# Side-chain edits to a minibinder against a DUF86 domain-containing protein

## The starting design

The starting design is a 64-residue minibinder that lays two helices against a mostly helical site on a DUF86 domain-containing protein.

Target: MSHDVLSEQQRYLAQLLEAIQRCAWFLQQSRNKITWPIDGEWLAEHKKDVDYFETLAAINERFAKLQDSIASTMRHSALLAGESTDSFLKVLALFEKQGVINATSDWQRCRAIRNIAAHDYSTDYEQIAEHFNLLNELADILLVTSQRLMAWNAEQLSIYPASPDFSAEFDSLFL

Starting binder: MSLEEIEKILEKILEELFEILNKLDEEQYRRGGNDKFIPSMEQIVFRLIYEVMRMLRRVRRAMQ

Predicted structure:
Amino acid sequence: MSHDVLSEQQRYLAQLLEAIQRCAWFLQQSRNKITWPIDGEWLAEHKKDVDYFETLAAINERFAKLQDSIASTMRHSALLAGESTDSFLKVLALFEKQGVINATSDWQRCRAIRNIAAHDYSTDYEQIAEHFNLLNELADILLVTSQRLMAWNAEQLSIYPASPDFSAEFDSLFL
Amino acid sequence: MSLEEIEKILEKILEELFEILNKLDEEQYRRGGNDKFIPSMEQIVFRLIYEVMRMLRRVRRAMQ
Repeated sequence: MSHDVLSEQQRYLAQLLEAIQRCAWFLQQSRNKITWPIDGEWLAEHKKDVDYFETLAAINERFAKLQDSIASTMRHSALLAGESTDSFLKVLALFEKQGVINATSDWQRCRAIRNIAAHDYSTDYEQIAEHFNLLNELADILLVTSQRLMAWNAEQLSIYPASPDFSAEFDSLFL
Repeated sequence: MSLEEIEKILEKILEELFEILNKLDEEQYRRGGNDKFIPSMEQIVFRLIYEVMRMLRRVRRAMQ
């Protein structure tokens, strides 16, 4: 009936897993609203389409949030597995070895696209379109990593999302 | 020089930029939280990585 200190860390990891499911599902719903690839001329012609640009902003935000949630989850998963978390590069190397990520370079690509502010190209619609087309190609890396990290935690730590609220939706992304 | 050769050169450049980023991450860890030099260098490296990714995408599409 009571929790110990270890159980508190397990509960936090379960909350992170739930956040991954929710964020991944919403990211995909936003991506589904867009016809890919985005054409820069078309984008310029529709520059006042509020709903379209709100969808792009949501994609950007949800991509960043998903990557942050995955990073936190990998760090906490490594800690609970008794592995070193001295640097995040060591955490990435662990999960590359475990097959959760294919290569640390994939992670660094996602980091780079996320660090580019879309406002640097706010009046260059060709560059805005190119940004989101690249981001969309990289989004699948985050989705697949999320799936593998979910499975890894279930298999290695017997830790599951804190709530099943988005589990069916999350699983439907990989059918 | 063919588009395939340009693609391979860009991939090699990208690999070197990832190595630089990894070394900056390690140095930032060693320096602790008050350093401003490493984060400023990382921002430049992120921009370079992004530009090379853009070039790669364009080259690959032209090869289709």

Binder helix 1 runs past target L89, S105, Q108 and R109. Helix 2 covers target A112, I113 and I116 and extends arginines toward D120, E130 and E137. The helices meet at target R111, which pairs with binder D25 and E42.

All structures here are modeled, and every effect on binding is a prediction drawn from them. Each step edits the parent, the best design so far. Edited positions belong to the binder; residues numbered above 64 belong to the target.

## Contacts along both helices

Step 1 makes L21V+R54S. L21 rests against target Q108, and R54 forms a salt bridge with E130. With these edits, predicted binding comes out about equal to the parent's, and the parent is kept. V21 only grazes Q108 and R111, while S54 hydrogen-bonds to E130. Binder R57 picks up a bridge to E130 as R58 loses one, so neighboring arginines may be able to cover for each other.

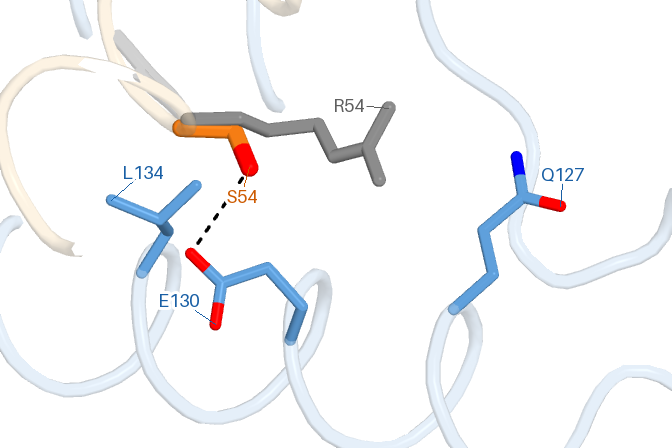
R54S with target Q127, E130 and L134, showing the old side chain in gray, the new one in orange and target residues in blue. These views use one predicted model apiece and draw its polar contacts as dashes; the text counts only contacts that most of the models share.

Step 2 makes F18W+R47I. F18 lies against target S105, Q108 and R109, and R47 pairs with D120. If both edits are made, predicted binding drops sharply. W18 keeps the same neighbors, whereas I47 gives up the salt bridge and scarcely reaches I116. The lost charge pair or the bulkier ring could be responsible.

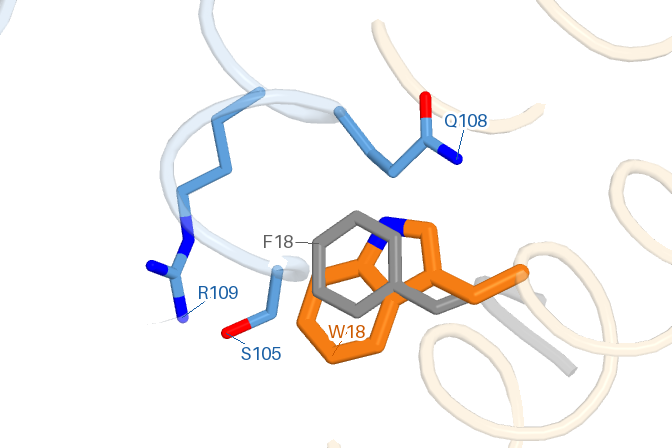
F18W with target S105, Q108 and R109.

Step 3, Y50S, replaces a ring that sits on target I113 and I116. The predicted direction for binding is steeply downward. Serine keeps contact only with I116, probably leaving part of this hydrophobic patch uncovered.

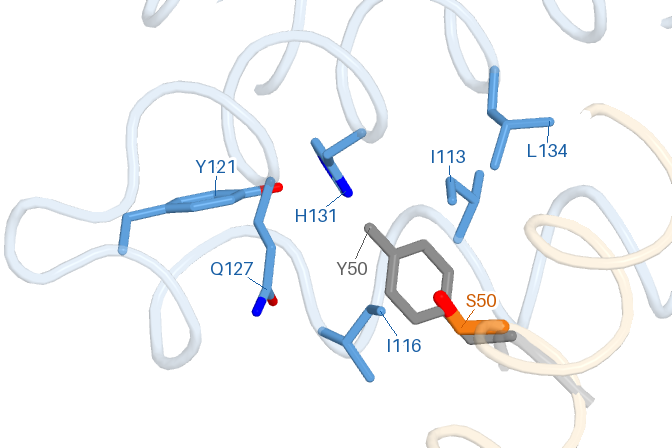
Y50S with target I113, I116, Y121, Q127, H131 and L134.

Step 4, F46V, changes the residue lying across target R111, A112 and N115. The computed change in binding is essentially nil, and the parent stays. Valine retains A112 and N115 but not R111, and binder Y50 gains a hydrogen bond to H131. An aromatic ring seems dispensable at position 46.

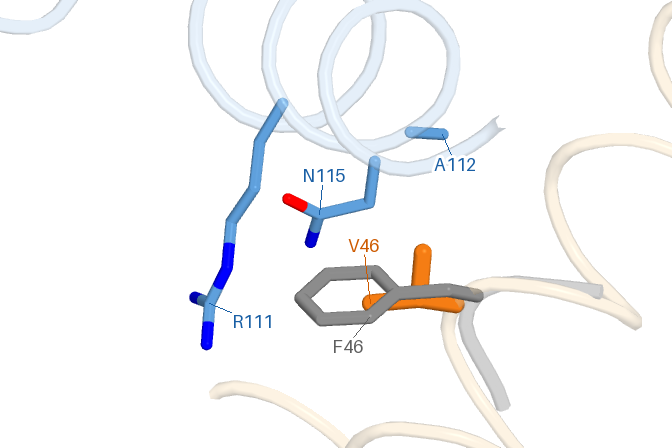
F46V with target R111, A112 and N115.

## Around target Q108 and R111

Step 5, D25T, removes a carboxylate paired with target R111. With D25T, predicted binding comes out weaker than the parent's. Neutral threonine hardly meets R111, and the bridge from binder E42 disappears too, suggesting that the two acids hold the arginine in place together.

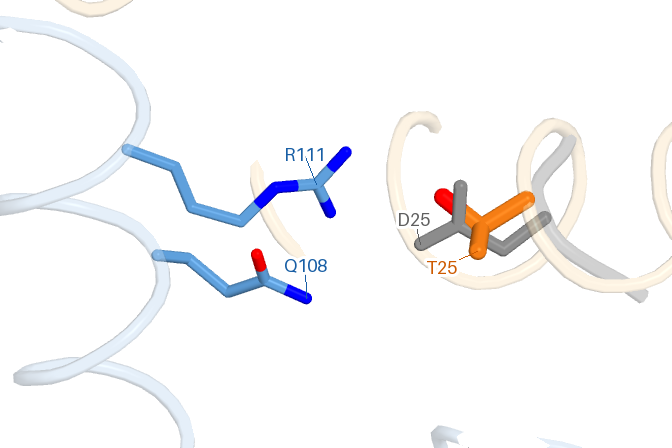
D25T with target Q108 and R111.

Step 6, N22V, alters a residue that touches target L89 and hydrogen-bonds to Q108. When this edit is made, modeled binding goes down. Valine still meets L89 but has no side-chain group for the hydrogen bond, and the E42–R111 bridge is again lost. The amide probably helps organize this polar cluster.

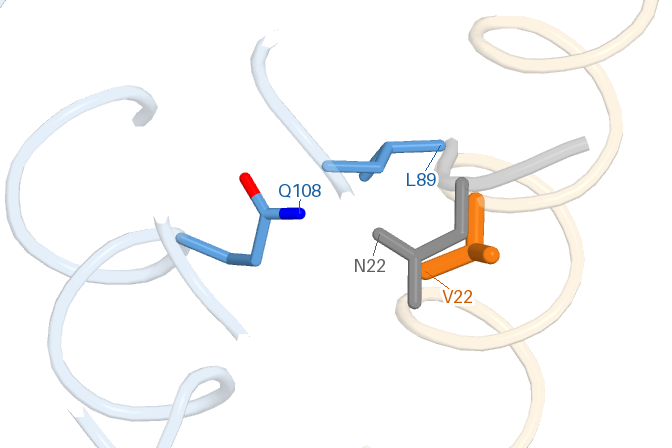
N22V with target L89 and Q108.

Step 7 makes D25E+F46T, changing the acid paired with target R111 and the ring over R111, A112 and N115. The predicted direction is downward. E25 keeps the charge but only brushes F88, L89 and R111, and binder L21 loses its packing on Q108. T46 makes the same contacts as the tolerated valine. The longer acid may therefore be misplaced, though threonine's polarity could also contribute.

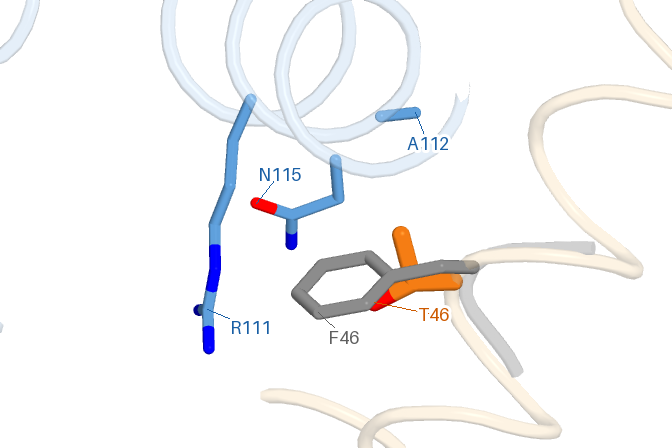
F46T with target R111, A112 and N115.

Step 8, F46L, edits that same ring over target R111, A112 and N115 on its own. The computed change is an increase in binding, and this design becomes the parent. Leucine keeps the same partners, so the contacts alone do not explain the gain. It may fit more easily than a rigid ring while reaching R111, which valine does not.

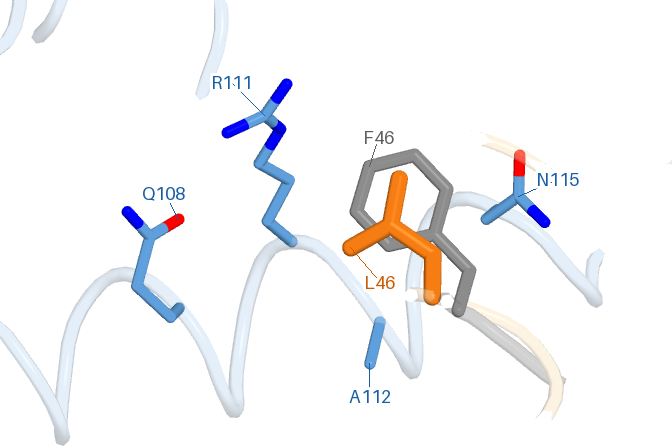
F46L with target Q108, R111, A112 and N115.

Step 9 makes E42K+L46K. E42 bridges to target R111, and L46 covers R111, A112 and N115. With this pair, predicted binding comes out far weaker than the parent's. Both lysines put positive charge near R111, K46 leaves A112 and N115, and binder Q43 loses a hydrogen bond to N115. Repulsion and lost packing likely outweigh new hydrogen bonds from binder R47 to Y121 and from Y50 to H131.

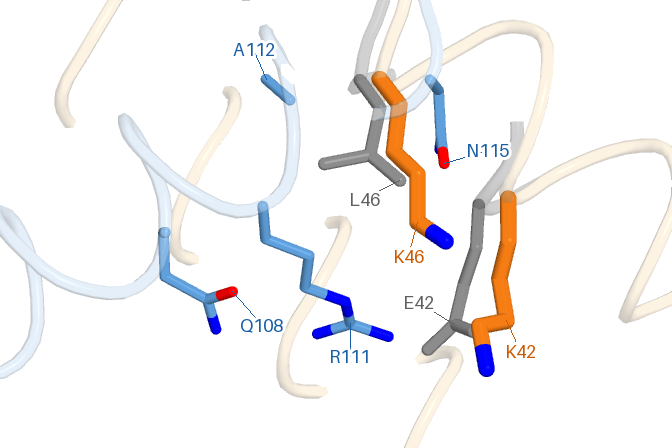
E42K+L46K with target Q108, R111, A112 and N115.

Step 10, L21R, replaces a leucine that in this parent touches both target Q108 and R111. If this edit is made, predicted binding falls steeply. R21 still meets Q108 but brings a like charge close to R111, which loses its bridges to both D25 and E42. The added length and charge plausibly disrupt that arrangement.

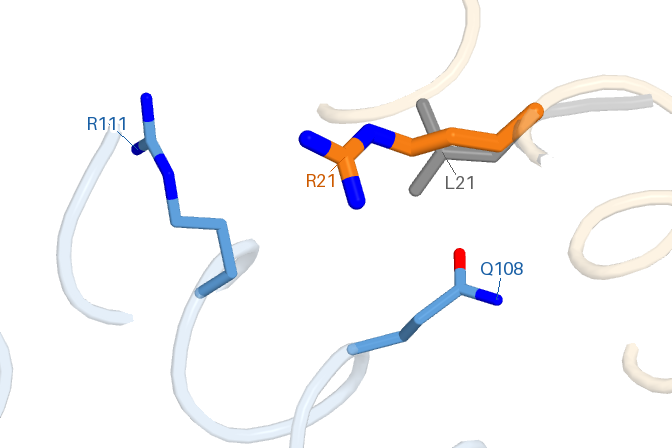
L21R with target Q108 and R111.

Step 11 makes N22W+D25Y. N22 contacts target L89 and hydrogen-bonds to Q108, while D25 pairs with R111. The modeled direction for binding is strongly downward. W22 lies against L89 and T104, and Y25 touches L89 and hydrogen-bonds to Q108 and R111. However, R111 loses both acid partners and its contact with binder L21, and the new interactions apparently cannot compensate.

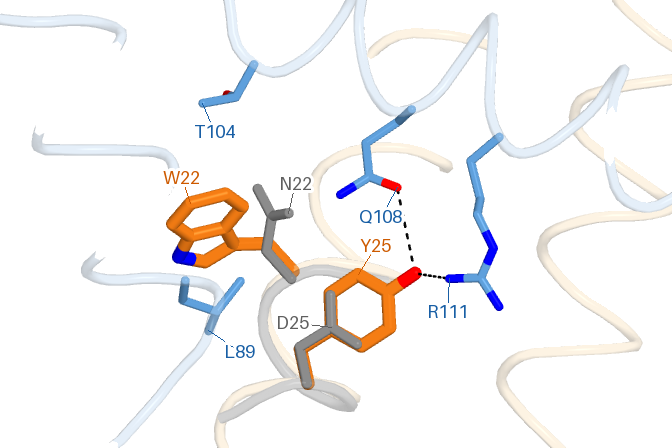
N22W+D25Y with target L89, T104, Q108 and R111.

## The flanks and center of the interface

Step 12 makes M53Q+R57P. M53 rests on target R109, while R57 lies along L134 and forms a salt bridge with E137. The predicted change is a decrease in binding. Q53 hydrogen-bonds to the R109 backbone and touches L134, but P57 makes no stable contact. Proline removes the charge pair and may distort helix 2, although its effect is not separated from the glutamine's.

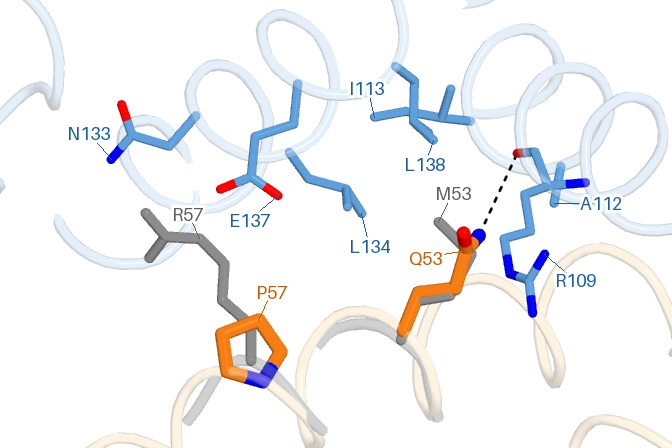
M53Q+R57P with target R109, A112, I113, N133, L134, E137 and L138.

Step 13 makes L21F+R58K. L21 sits against target Q108 and R111, and R58 pairs with E130. With these edits, computed binding comes out much weaker than the parent's. Both new residues keep their partners, yet the E42–R111 bridge is lost. Crowding by the ring is a plausible cause, but a cost from the lysine cannot be excluded.

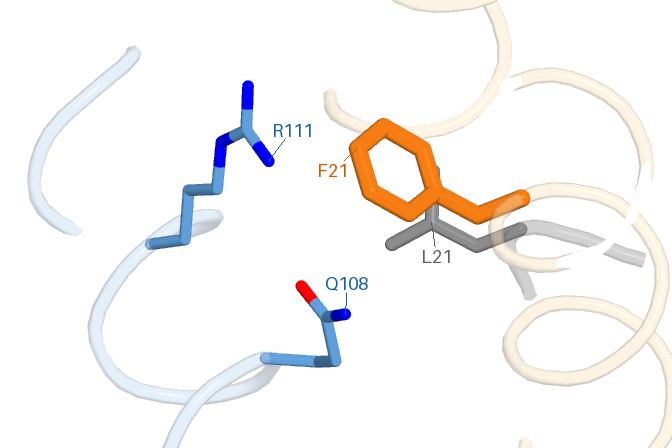
L21F with target Q108 and R111.

Step 14, F18I, replaces the ring against target S105, Q108 and R109. When this edit is made, predicted binding goes up, and the design becomes the parent. Isoleucine packs against S105 and Q108, and binder R54 gains contact with L134. A compact hydrophobic group may let the helices seat better, though the contacts give little direct explanation.

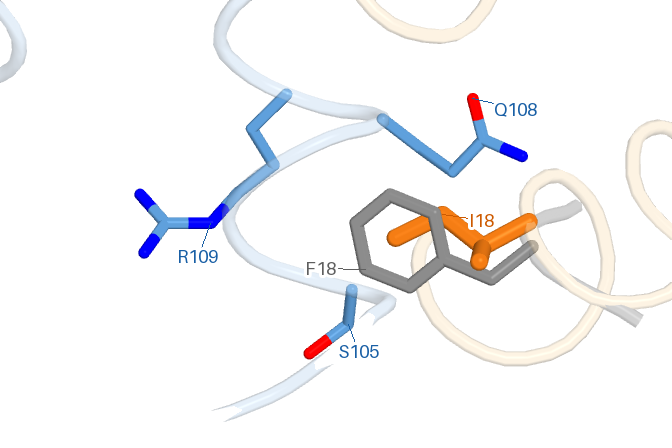
F18I with target S105, Q108 and R109.

Step 15, E42Y, replaces the helix 2 acid that pairs with target R111. The predicted direction is sharply downward. Tyrosine makes only glancing contact with R111, and a new contact between binder M53 and L134 does not appear to compensate. This single edit suggests that the negative charge at position 42 matters.

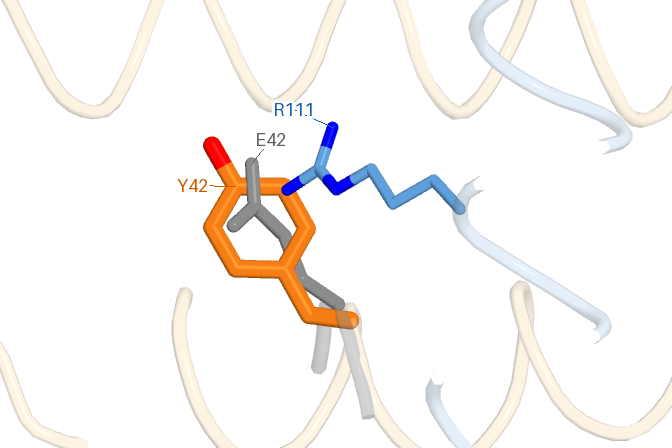
E42Y with target R111.

Step 16, L21Y, returns to the leucine against target Q108 and R111. The computed change in binding is a decrease. Tyrosine packs only on Q108, both bridges to R111 vanish, and binder D25 loses a hydrogen bond to Q108. As with arginine and phenylalanine, a larger residue here seems to disturb the neighboring charge pairs.

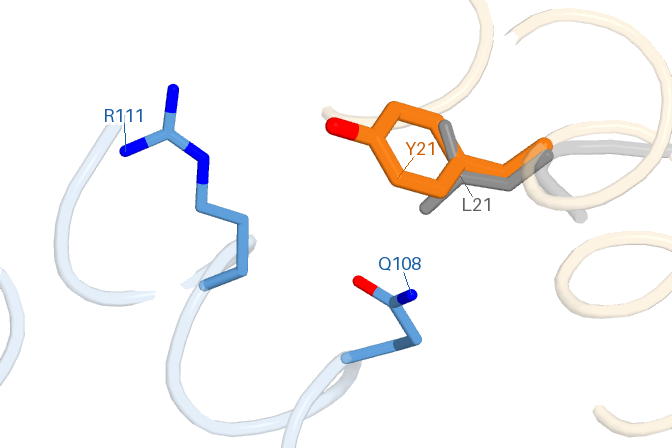
L21Y with target Q108 and R111.

Step 17 makes L14E+Y29A. L14 only skims target R109, and Y29 lies on loop residues D86 and S87. With this pair, predicted binding comes out stronger than the parent's, and both edits are carried forward. E14 packs against R109 and forms a salt bridge with it, while A29 keeps contact with S87. Binder M53 gains L138 as R54 leaves L134. The new charge pair is a likely contributor, but neither edit is tested alone.

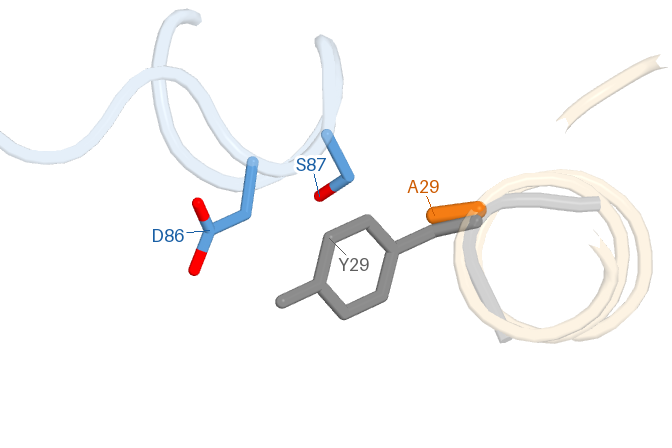
Y29A with target D86 and S87.

Step 18 makes L46A+Y50F. L46 covers target R111, A112 and N115, and Y50 covers I113 and I116. If both edits are made, modeled binding drops a long way, and the parent is kept. F50 retains its partners and adds H131 and L134, but A46 reaches only A112. The binder also loses the Q43–N115 hydrogen bond and its A29–S87 and M53–L138 contacts. Alanine probably underfills its site, though the missing tyrosine hydroxyl may also matter.

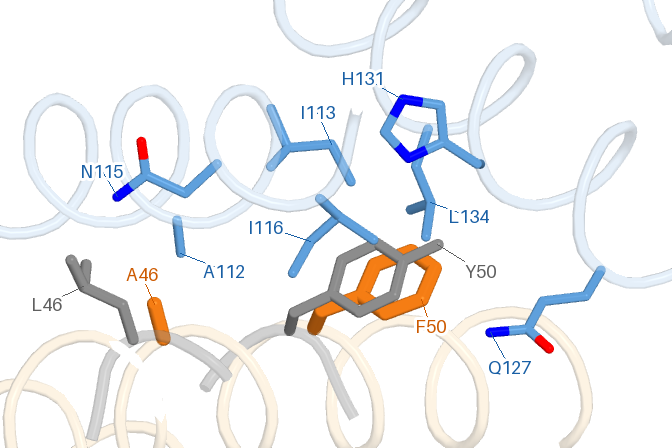
L46A+Y50F with target A112, I113, N115, I116, Q127, H131 and L134.

## The resulting complex

The best design overall is that of step 17, carrying L14E+F18I+Y29A+F46L. It is predicted to bind far better than the starting design, and its interface is modeled with confidence.

Final binder: MSLEEIEKILEKIEEELIEILNKLDEEQARRGGNDKFIPSMEQIVLRLIYEVMRMLRRVRRAMQ

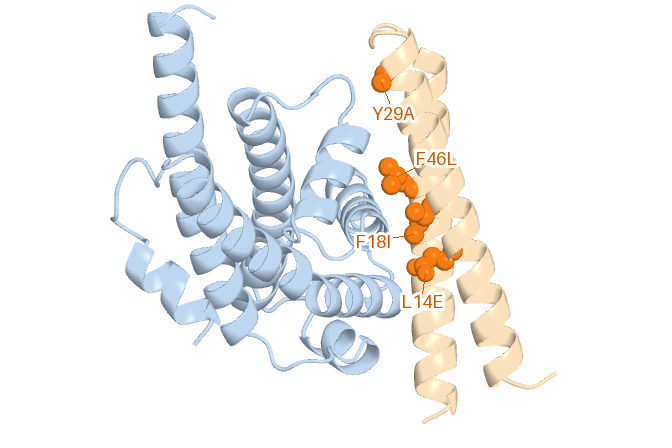
The final complex, with the target in pale blue, the binder in pale orange and side chains that differ from the start as orange spheres.

## What the target wants from a binder

The predictions favor acids around target R111: aspartate at binder position 25 and glutamate at 42, supported by N22 hydrogen-bonding to Q108. An acid at 14 facing target R109 also looks useful, although it is seen only together with alanine at 29.

For packing, they favor medium-sized aliphatic residues: isoleucine at binder 18 against target S105 and Q108, leucine at 21 beside R111, and leucine at 46 over A112 and N115. Position 50 appears to need a large side chain, here tyrosine, on target I113 and I116. Farther along helix 2, the best design keeps arginines facing target E130 and E137, with some apparent tolerance at 54.

The predictions disfavor positive charge near target R111, enlarging binder position 21, and trading the acids or N22 for neutral or hydrophobic groups. Shrinking position 50 to serine is also costly in the models. Paired edits further caution against alanine at 46, proline at 57, tryptophan at 18 and removing R47. Added contacts alone are a poor guide, since several designs gain them while losing the R111 salt bridges and are predicted to bind less well.